# Designing a minibinder for [Ribosomal protein bS18]-alanine N-acetyltransferase

The target is [Ribosomal protein bS18]-alanine N-acetyltransferase from Actinomycetes.

Target sequence: MIARATGTDLAALVEIERLCFGADAWSETLVRAELDALSRSVLVAREESVVVGYASVMATGDLADLQRVAVRPDRRGRGYGRRLLDEAMRVATLGGADRILLEVAADNGPAIALYRAAGFEELDRRVGYYGAGRDALVLRVDLDAR

Starting binder: SALFMILSALMKIYDQFKDASEEEFIKLAKKKFKRYKESGLKVDDKDLLEYMKAFYKEAKKNGMEGAAEWFRRKYINQ

The two are predicted to dock like this:
């Protein structure tokens, strides 16, 4: 089930960050900022009562930025990532965005495949963005703005 | 608003690169904001540089959460 996150999800989101991103994990302070921000839609995927993934999308005017999509490693391959992404795109569209940008590590094959299947295309590559030998891709999808 | 997106980016860069000097922080922030500006974010470059410097100095003094609250009060919630 995909729903909006609340403040009670903070600990679960911090744990997902630790499990998914290691050294690149957002701190608790940053996760709290995402949950508290008026300009964000933070979405959680729950398996029964357990938060198994989340996404954060921020919009300003007609531009949206996908801040994060993460699913617990032991729950991957069950469609949660795509469901989170689809809901983030729907929320962005309803909010008036006509495009979404994101950044993803160039070596994150599974995430890149997910984004490409949803229609994202590579806009740019940032050499060494995450450190030596660790590039970022900037991806973009155009939304149907009517 | 654009200022929420700017604050979010500054916090993320500071959190990820805590050992960066002010010069290094500004360089990283400029790369991030180039993406936003290429996609239509409207902000004066002079103002943007002011935001970068002010946030960095405040974060070094009072920590990231204090800097974020200070930034919101100074630039967003006037």
């Amino acid at each position: 089930m995909i729903a909006r996150a609340t403040g009670t999800d903070l600990a679960a989101l911090v744990e997902i960050e630790r499990l998914c991103f290691g050294a690149d994990a957002w701190s608790e302070t940053l996760v709290r900022a995402e949950l508290d921000a008026l300009s964000r839609s933070v979405l959680v995927a729950r398996e029964e009562s357990v938060v198994v993934g989340y996404a954060s999308v921020m919009a300003t005017g007609d531009l949206a930025d996908l801040q994060r999509v993460a699913v617990r490693p032991d729950r991957r391959g069950r469609g949660y990532g795509r469901r989170l992404l689809d809901e983030a795109m729907r929320v962005a569209t309803l909010g008036g965005a006509d495009r979404i940008l994101l950044e993803v590590a160039a070596d994150n094959g599974p995430a890149i495949a997910l984004y490409r299947a949803a229609g994202f295309e590579e806009l740019d590559r940032r050499v060494g963005y995450y450190g030596a030998g660790r590039d970022a891709l900037v991806l973009r999808v155009d939304l149907d703005a009517r | 608003s654009a200022l929420f997106m700017i604050l979010s980016a500054l916090m993320k860069i500071y959190d990820q690169f805590k050992d960066a000097s002010e010069e290094e922080f500004i360089k990283l922030a400029k790369k991030k904001f180039k993406r936003y500006k290429e996609s239509g974010l409207k902000v004066d470059d002079k103002d943007l540089l002011e935001y970068m410097k002010a946030f960095y100095k405040e974060a070094k003094k009072n920590g990231m959460e204090g800097a974020a609250e200070w930034f919101r009060r100074k630039y967003i919630n006037q």

Every structure and binding outcome here is a computed prediction, and none has been measured.

## Helix 1 and its neighbours

Does mutating the binder with D15T and Y36H sacrifice binding strength?

Result: Yes, predicted strength falls below that of the parent, the best design so far. The mutations remove a charge from helix 1 and shrink a ring in helix 2. Neither design docks reliably, so contacts cannot explain the drop.

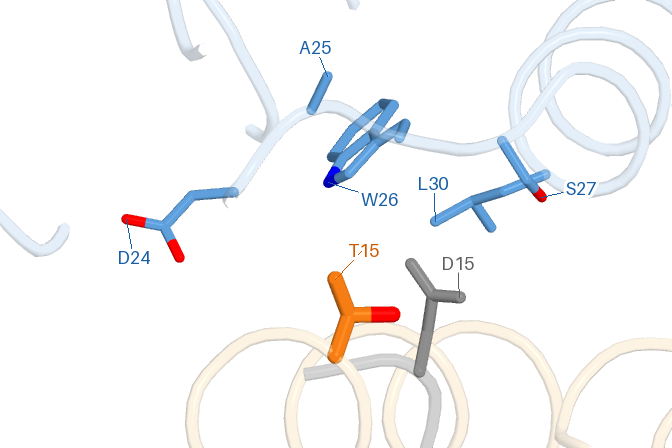
Binder mutation D15T near target D24, A25, W26, S27 and L30, with the old side chain gray, the new one orange and target residues blue. Dashes in these pictures mark polar contacts in a single prediction; a bond that most other predictions lack is treated as absent in the text.

Might A2G with D15F, both in helix 1, make this a weaker binder?

Result: Yes, weaker by prediction. Glycine tends to loosen helices, and phenylalanine replaces a charge with a greasy ring, but with the placement still uncertain, neither can be blamed.

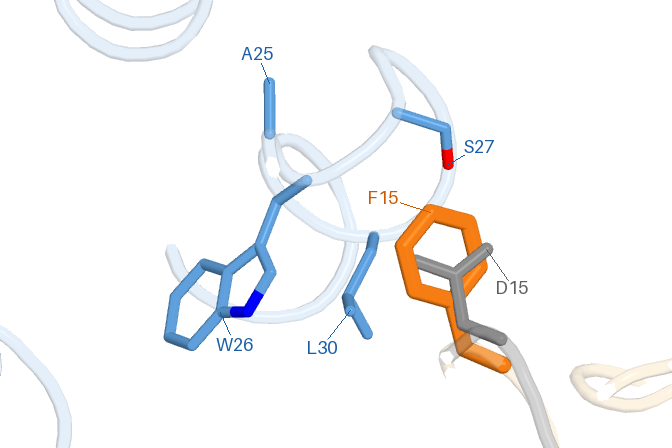
D15F near target A25, W26, S27 and L30.

Can you tell me whether Q16A in helix 1 with E65M in helix 4 improves or worsens binding?

Result: Neither; it looks neutral in the model. Two polar side chains become nonpolar, the binder still finds no dependable position, and the parent stays.

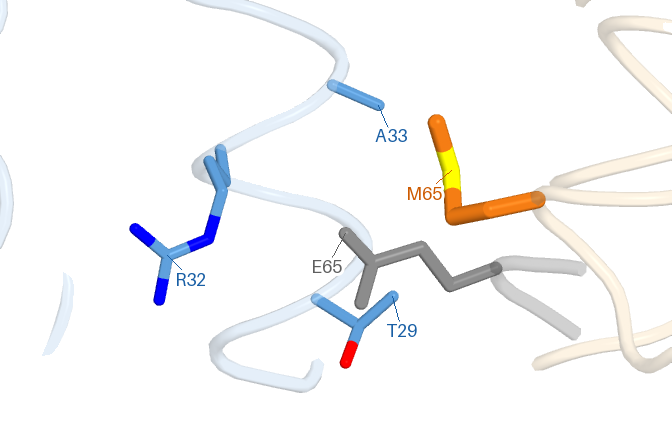
E65M near target T29, R32 and A33.

Does F4E in helix 1 with K31D in helix 2 cost binding strength?

Result: No, predicted strength improves, and this mutant becomes the parent. The binder now settles into a defined position. Its E4 grazes target S39, R40 and M58, while its D31 makes a backbone hydrogen bond to target R126. Both new acids lie near arginines, so charge matching may help, though their separate effects are unknown.

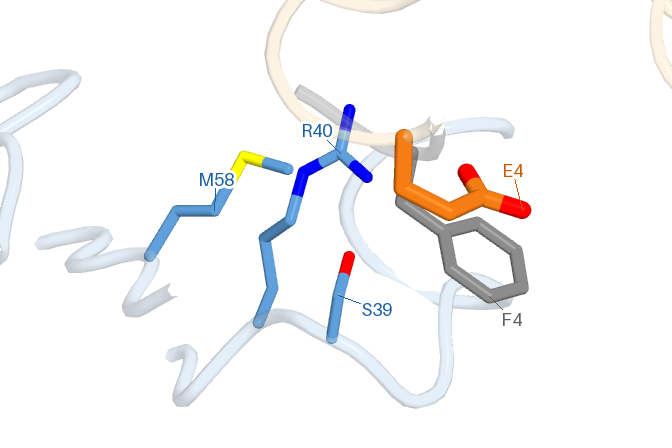
F4E near target S39, R40 and M58.

## Helices 1 and 2 against the target's strands

Would F17L, in the loop after helix 1, with S39R in helix 2 weaken the binder?

Result: Yes, it is predicted to be far weaker. In the parent, F17 rests against target Y129. Binder S39 nestles against target L63 and L101, with a backbone hydrogen bond to R99. The mutant no longer docks reliably, perhaps because it loses the aromatic pairing or brings a positive charge near target R99.

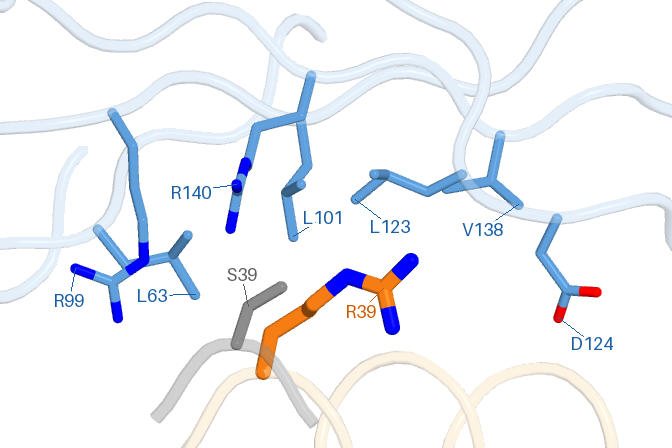
Binder S39R near target L63, R99, L101 and R140.

Do R35A and E38K, both in helix 2, improve or worsen binding?

Result: They improve predicted binding, and both are carried forward. Binder E38 sits uncomfortably near target D124, whereas K38 forms a salt bridge with it and leans on L123. Turning repulsion into attraction plausibly helps, although the mutations are not tested apart. Binder A35 keeps the arginine's contact with target V138. Elsewhere, binder E4 gains a salt bridge to target R40.

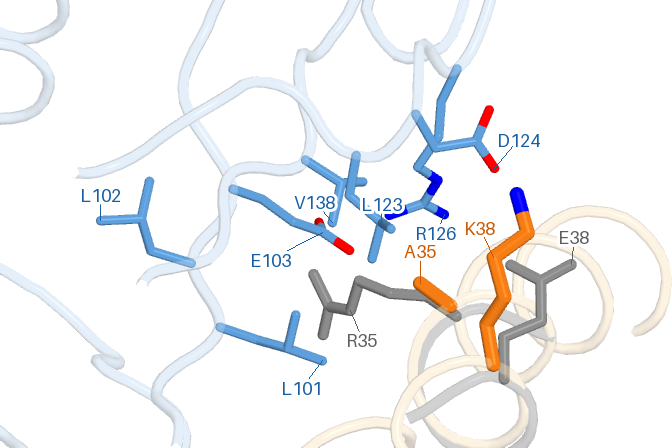
R35A and E38K near target L123, D124, R126 and V138.

Does M5F in helix 1 with K32F in helix 2 sacrifice binding strength?

Result: Yes, a great deal of it, by prediction. The parent's flexible M5 fits against target M58, A59, T60, L63 and A64, and its K32 forms a salt bridge with target E103. With rings at both positions, the docking becomes uncertain. Poor fit at 5 or the missing charge at 32 could be responsible.

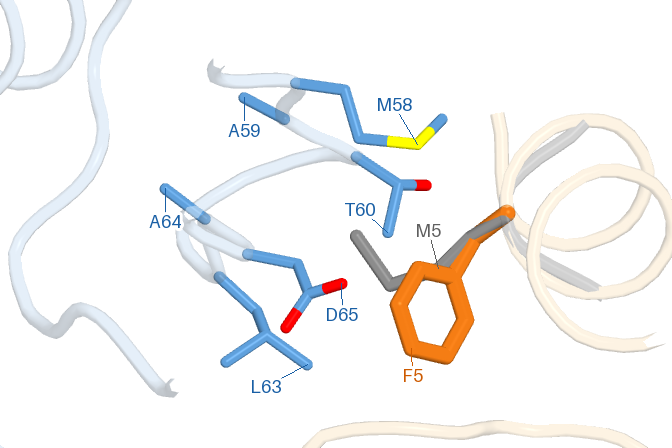
M5F, overlaid on the parent's pose, near target M58, A59, T60, L63, A64 and D65.

I was wondering whether S8I in helix 1 with D31E in helix 2 makes a weaker binder.

Result: Yes, weaker in the model. Binder I8 keeps serine's contact with target M58 but cannot replace its hydrogen bonds to R40 and Q67. Binder E31 touches target Y129, yet holds R126 by a backbone hydrogen bond instead of aspartate's salt bridge. The lost polar pairings probably outweigh the new contact.

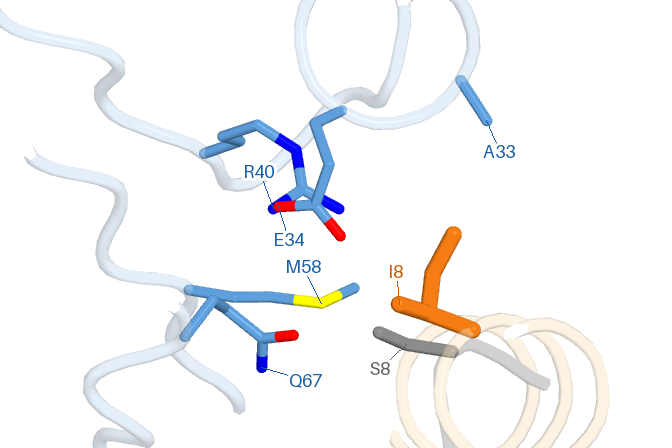
S8I near target R40, M58 and Q67.

Does F17L help or hurt binding when paired with K38Y in helix 2?

Result: The pair hurts predicted binding badly. Binder L17 loses phenylalanine's hold on target Y129 and finds no lasting replacement. Binder Y38 only brushes target L123, giving up lysine's salt bridge to D124. Both F17L mutants fare very poorly, which suggests that the ring matters, but each has a second mutation.

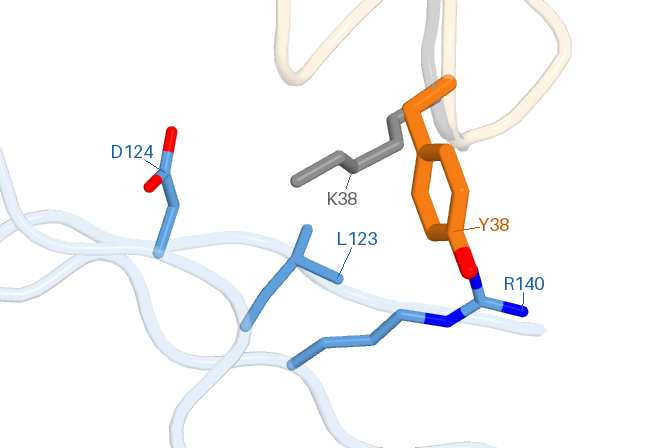
K38Y near target L123, D124 and R140.

## Helix 1 and the surface around target W26

Is strength sacrificed by S1L at the binder's tip with K12Y in helix 1?

Result: Yes, modelled strength declines. Binder L1 keeps the backbone hydrogen bond to target T60. The parent's K12 lies along target W26, L30 and Q67 and forms a salt bridge with E34, while Y12 retains only W26. That loss is the likelier cause.

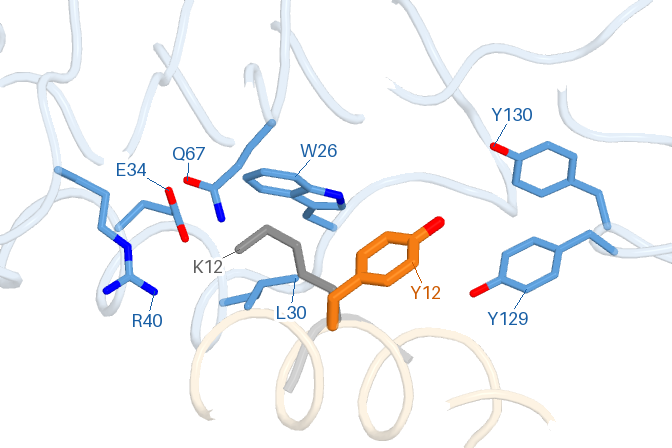
K12Y near target W26, L30, E34 and Q67.

Might D15E in helix 1 with L41V, in the loop after helix 2, weaken the binder?

Result: Yes, it is expected to bind more weakly. Binder E15 preserves aspartate's hydrogen bonds to target S27 and its contact with L30, while V41 loses only a glancing touch on target T60. These changes explain little. Farther away, binder A2 loses its backbone hydrogen bond to target T60 and binder E4 its salt bridge to R40, suggesting that helix 1 shifts.

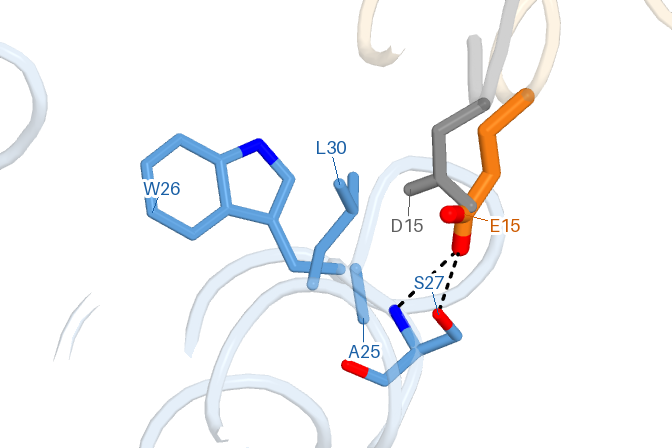
D15E near target A25, W26, S27 and L30.

Can you tell me whether K12R with Q16R, both in helix 1, improves or worsens binding?

Result: It improves predicted binding, giving a new parent. Binder R12 keeps lysine's contacts with target W26, L30 and Q67, but switches its salt bridge from E34 to D65 and no longer sits close to the positive R40. Binder R16 replaces glutamine's hydrogen bond to the backbone of target D24 with a salt bridge to that residue, despite nearby R134. Either arginine may supply the gain.

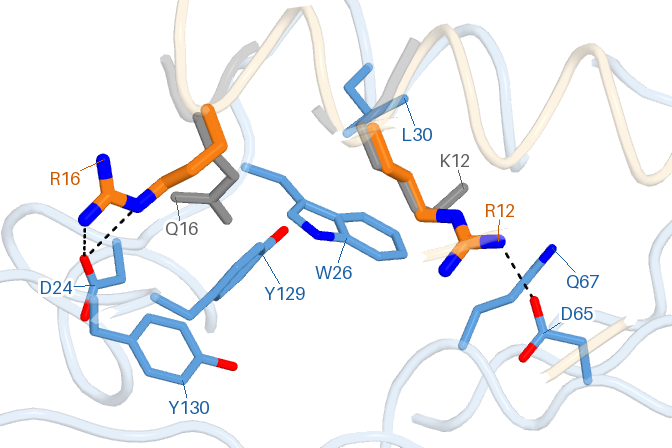
K12R and Q16R near target D24, W26, L30, D65 and Q67.

Does R16F in helix 1 with D31N in helix 2 give up binding strength?

Result: Yes, the predicted loss is large. Binder F16 lies against target D24 and Y130, and binder N31 still touches target R126, but both salt bridges are gone. Neutral contacts appear to be poor substitutes.

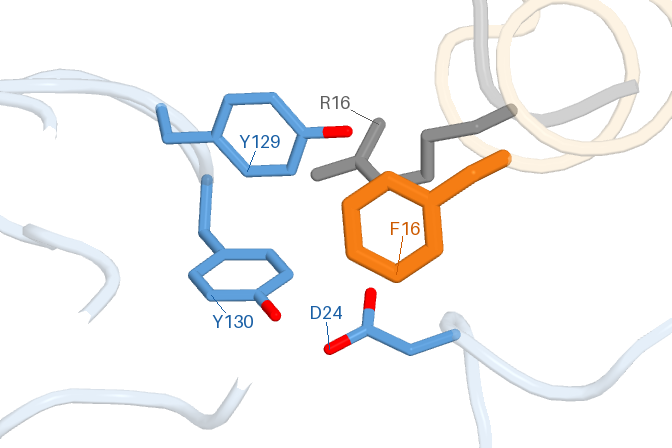
R16F near target D24, Y129 and Y130.

Would R16L in helix 1 with E65D in helix 4 make a weaker binder?

Result: Yes, far weaker by prediction. Binder L16 touches target D24 but cannot pair with its charge. Binder D65 gains a salt bridge to target R32, which glutamate only skims. Meanwhile, binder E4 loses its bridge to target R40, and binder F17 leaves target Y129. Both mutants that replace R16 fall sharply, hinting that its charge matters.

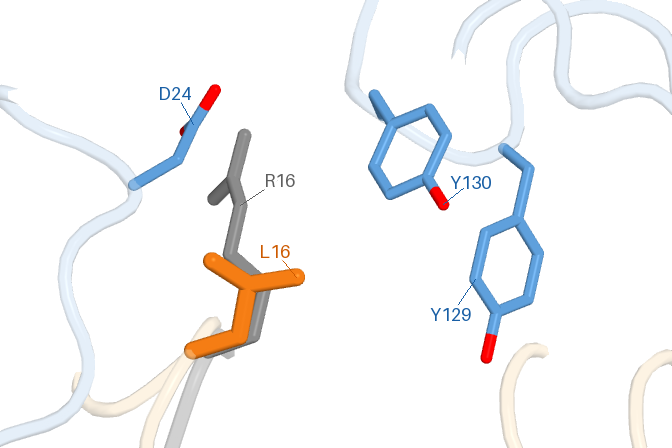
R16L near target D24, Y129 and Y130.

## Helices 2 and 4 and the patch around target L30

Do A35I and S39I, both in helix 2, improve or worsen binding?

Result: Neither; predicted binding is about the same, and the parent stays. Binder I35 presses against target L101, D124, R126 and V138, where alanine makes only light contact. Binder I39 keeps serine's contacts with target L63, L101 and R99 but loses its hydrogen bond to R140. The gains and the loss may cancel.

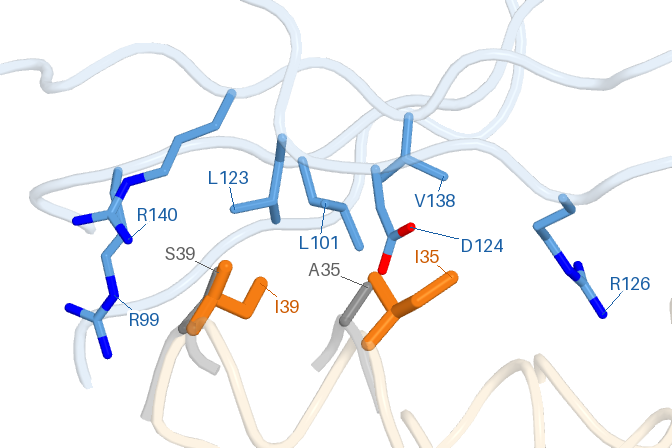
Binder A35I and S39I near target R99, L101, V138 and R140.

Does M11K in helix 1 with E65R in helix 4 sacrifice binding strength?

Result: Yes, computed strength drops. Binder M11 rests on target L30, whereas K11 gives up that nonpolar contact and approaches the like-charged R40. Binder E4 also loses its salt bridge to that arginine. Binder R65 sheds only faint contacts with target T29 and R32, so position 11 seems the likelier cause.

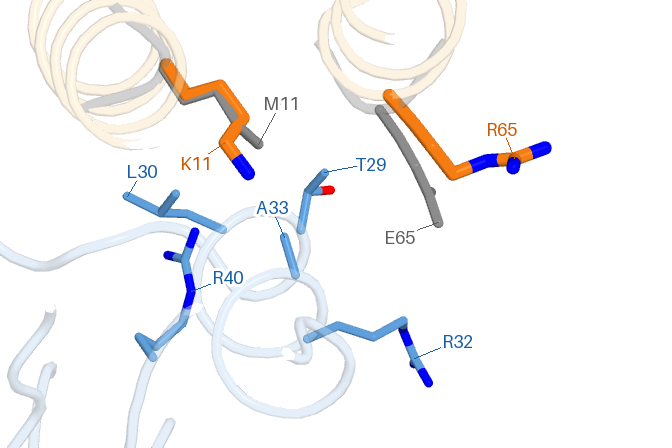
M11K and E65R near target T29, L30, R32 and R40.

I was wondering whether K32F with A35S, both in helix 2, weakens the binder.

Result: Yes, greatly, according to the prediction. The parent's K32 forms a salt bridge with target E103 and lies against R126, while its A35 lightly touches the patch around target V138. The mutant has no reliable placement. Both K32F mutants share this fate, which points to the lysine without isolating it.

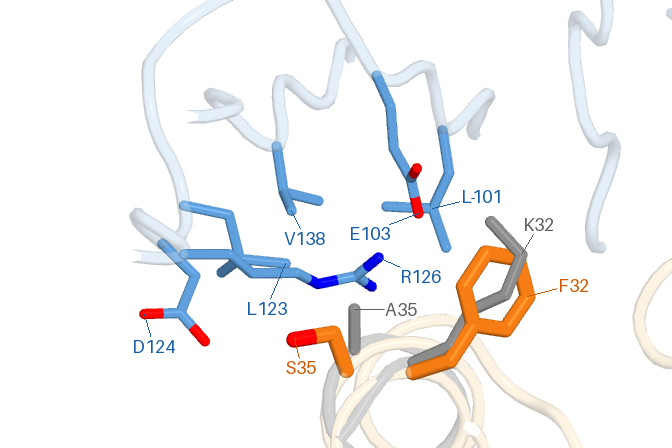
K32F and A35S, overlaid on the parent's pose, near target L101, E103, R126 and V138.

## The whole interface

The best design carries F4E, K12R, Q16R, K31D, R35A and E38K. It docks with confidence and is predicted to bind far better than the starting binder.

Final binder: SALEMILSALMRIYDRFKDASEEEFIKLAKDKFKAYKKSGLKVDDKDLLEYMKAFYKEAKKNGMEGAAEWFRRKYINQ

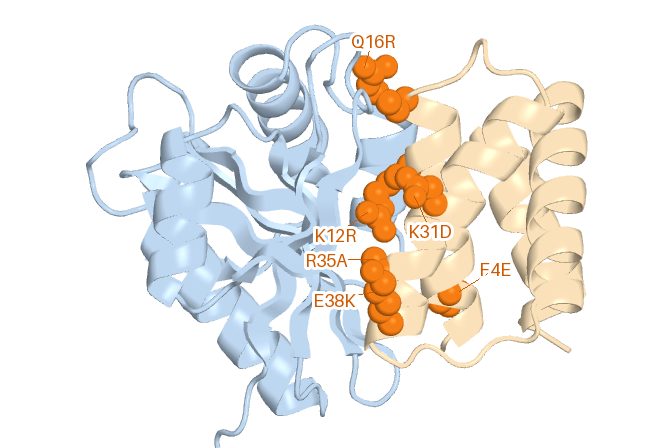
The final complex, with the target pale blue, the binder pale orange and side chains that differ from the start as orange spheres.

What does this target want from a binder?

The predictions favor matched charges along helices 1 and 2, though every trial changes two residues, so individual roles are inferred. Acids at binder positions 4 and 31 pair with target R40 and R126. Positive side chains at binder 12, 16 and 32 pair with target D65, D24 and E103. Binder K38 rests on target L123, with a bridge to D124 in only some models.

Between these charges, the predictions favor flexible methionines at binder 5 and 11, against the target's M58–D65 stretch and L30 respectively, and an aromatic ring at binder 17 against target Y129. Short polar side chains suit binder 8 and 15, hydrogen bonding to target Q67 and S27. Binder Y36 hydrogen bonds to target D65 and rests on L101. Binder positions 35 and 39 accept alanine with serine, or isoleucine at both.

The changes to avoid, each seen in mutants with weaker predicted binding, are neutral replacements for the salt-bridging residues, positive charges at binder 11 or 39, a ring at 5, leucine at 17, and lengthening the aspartate at 15 or 31.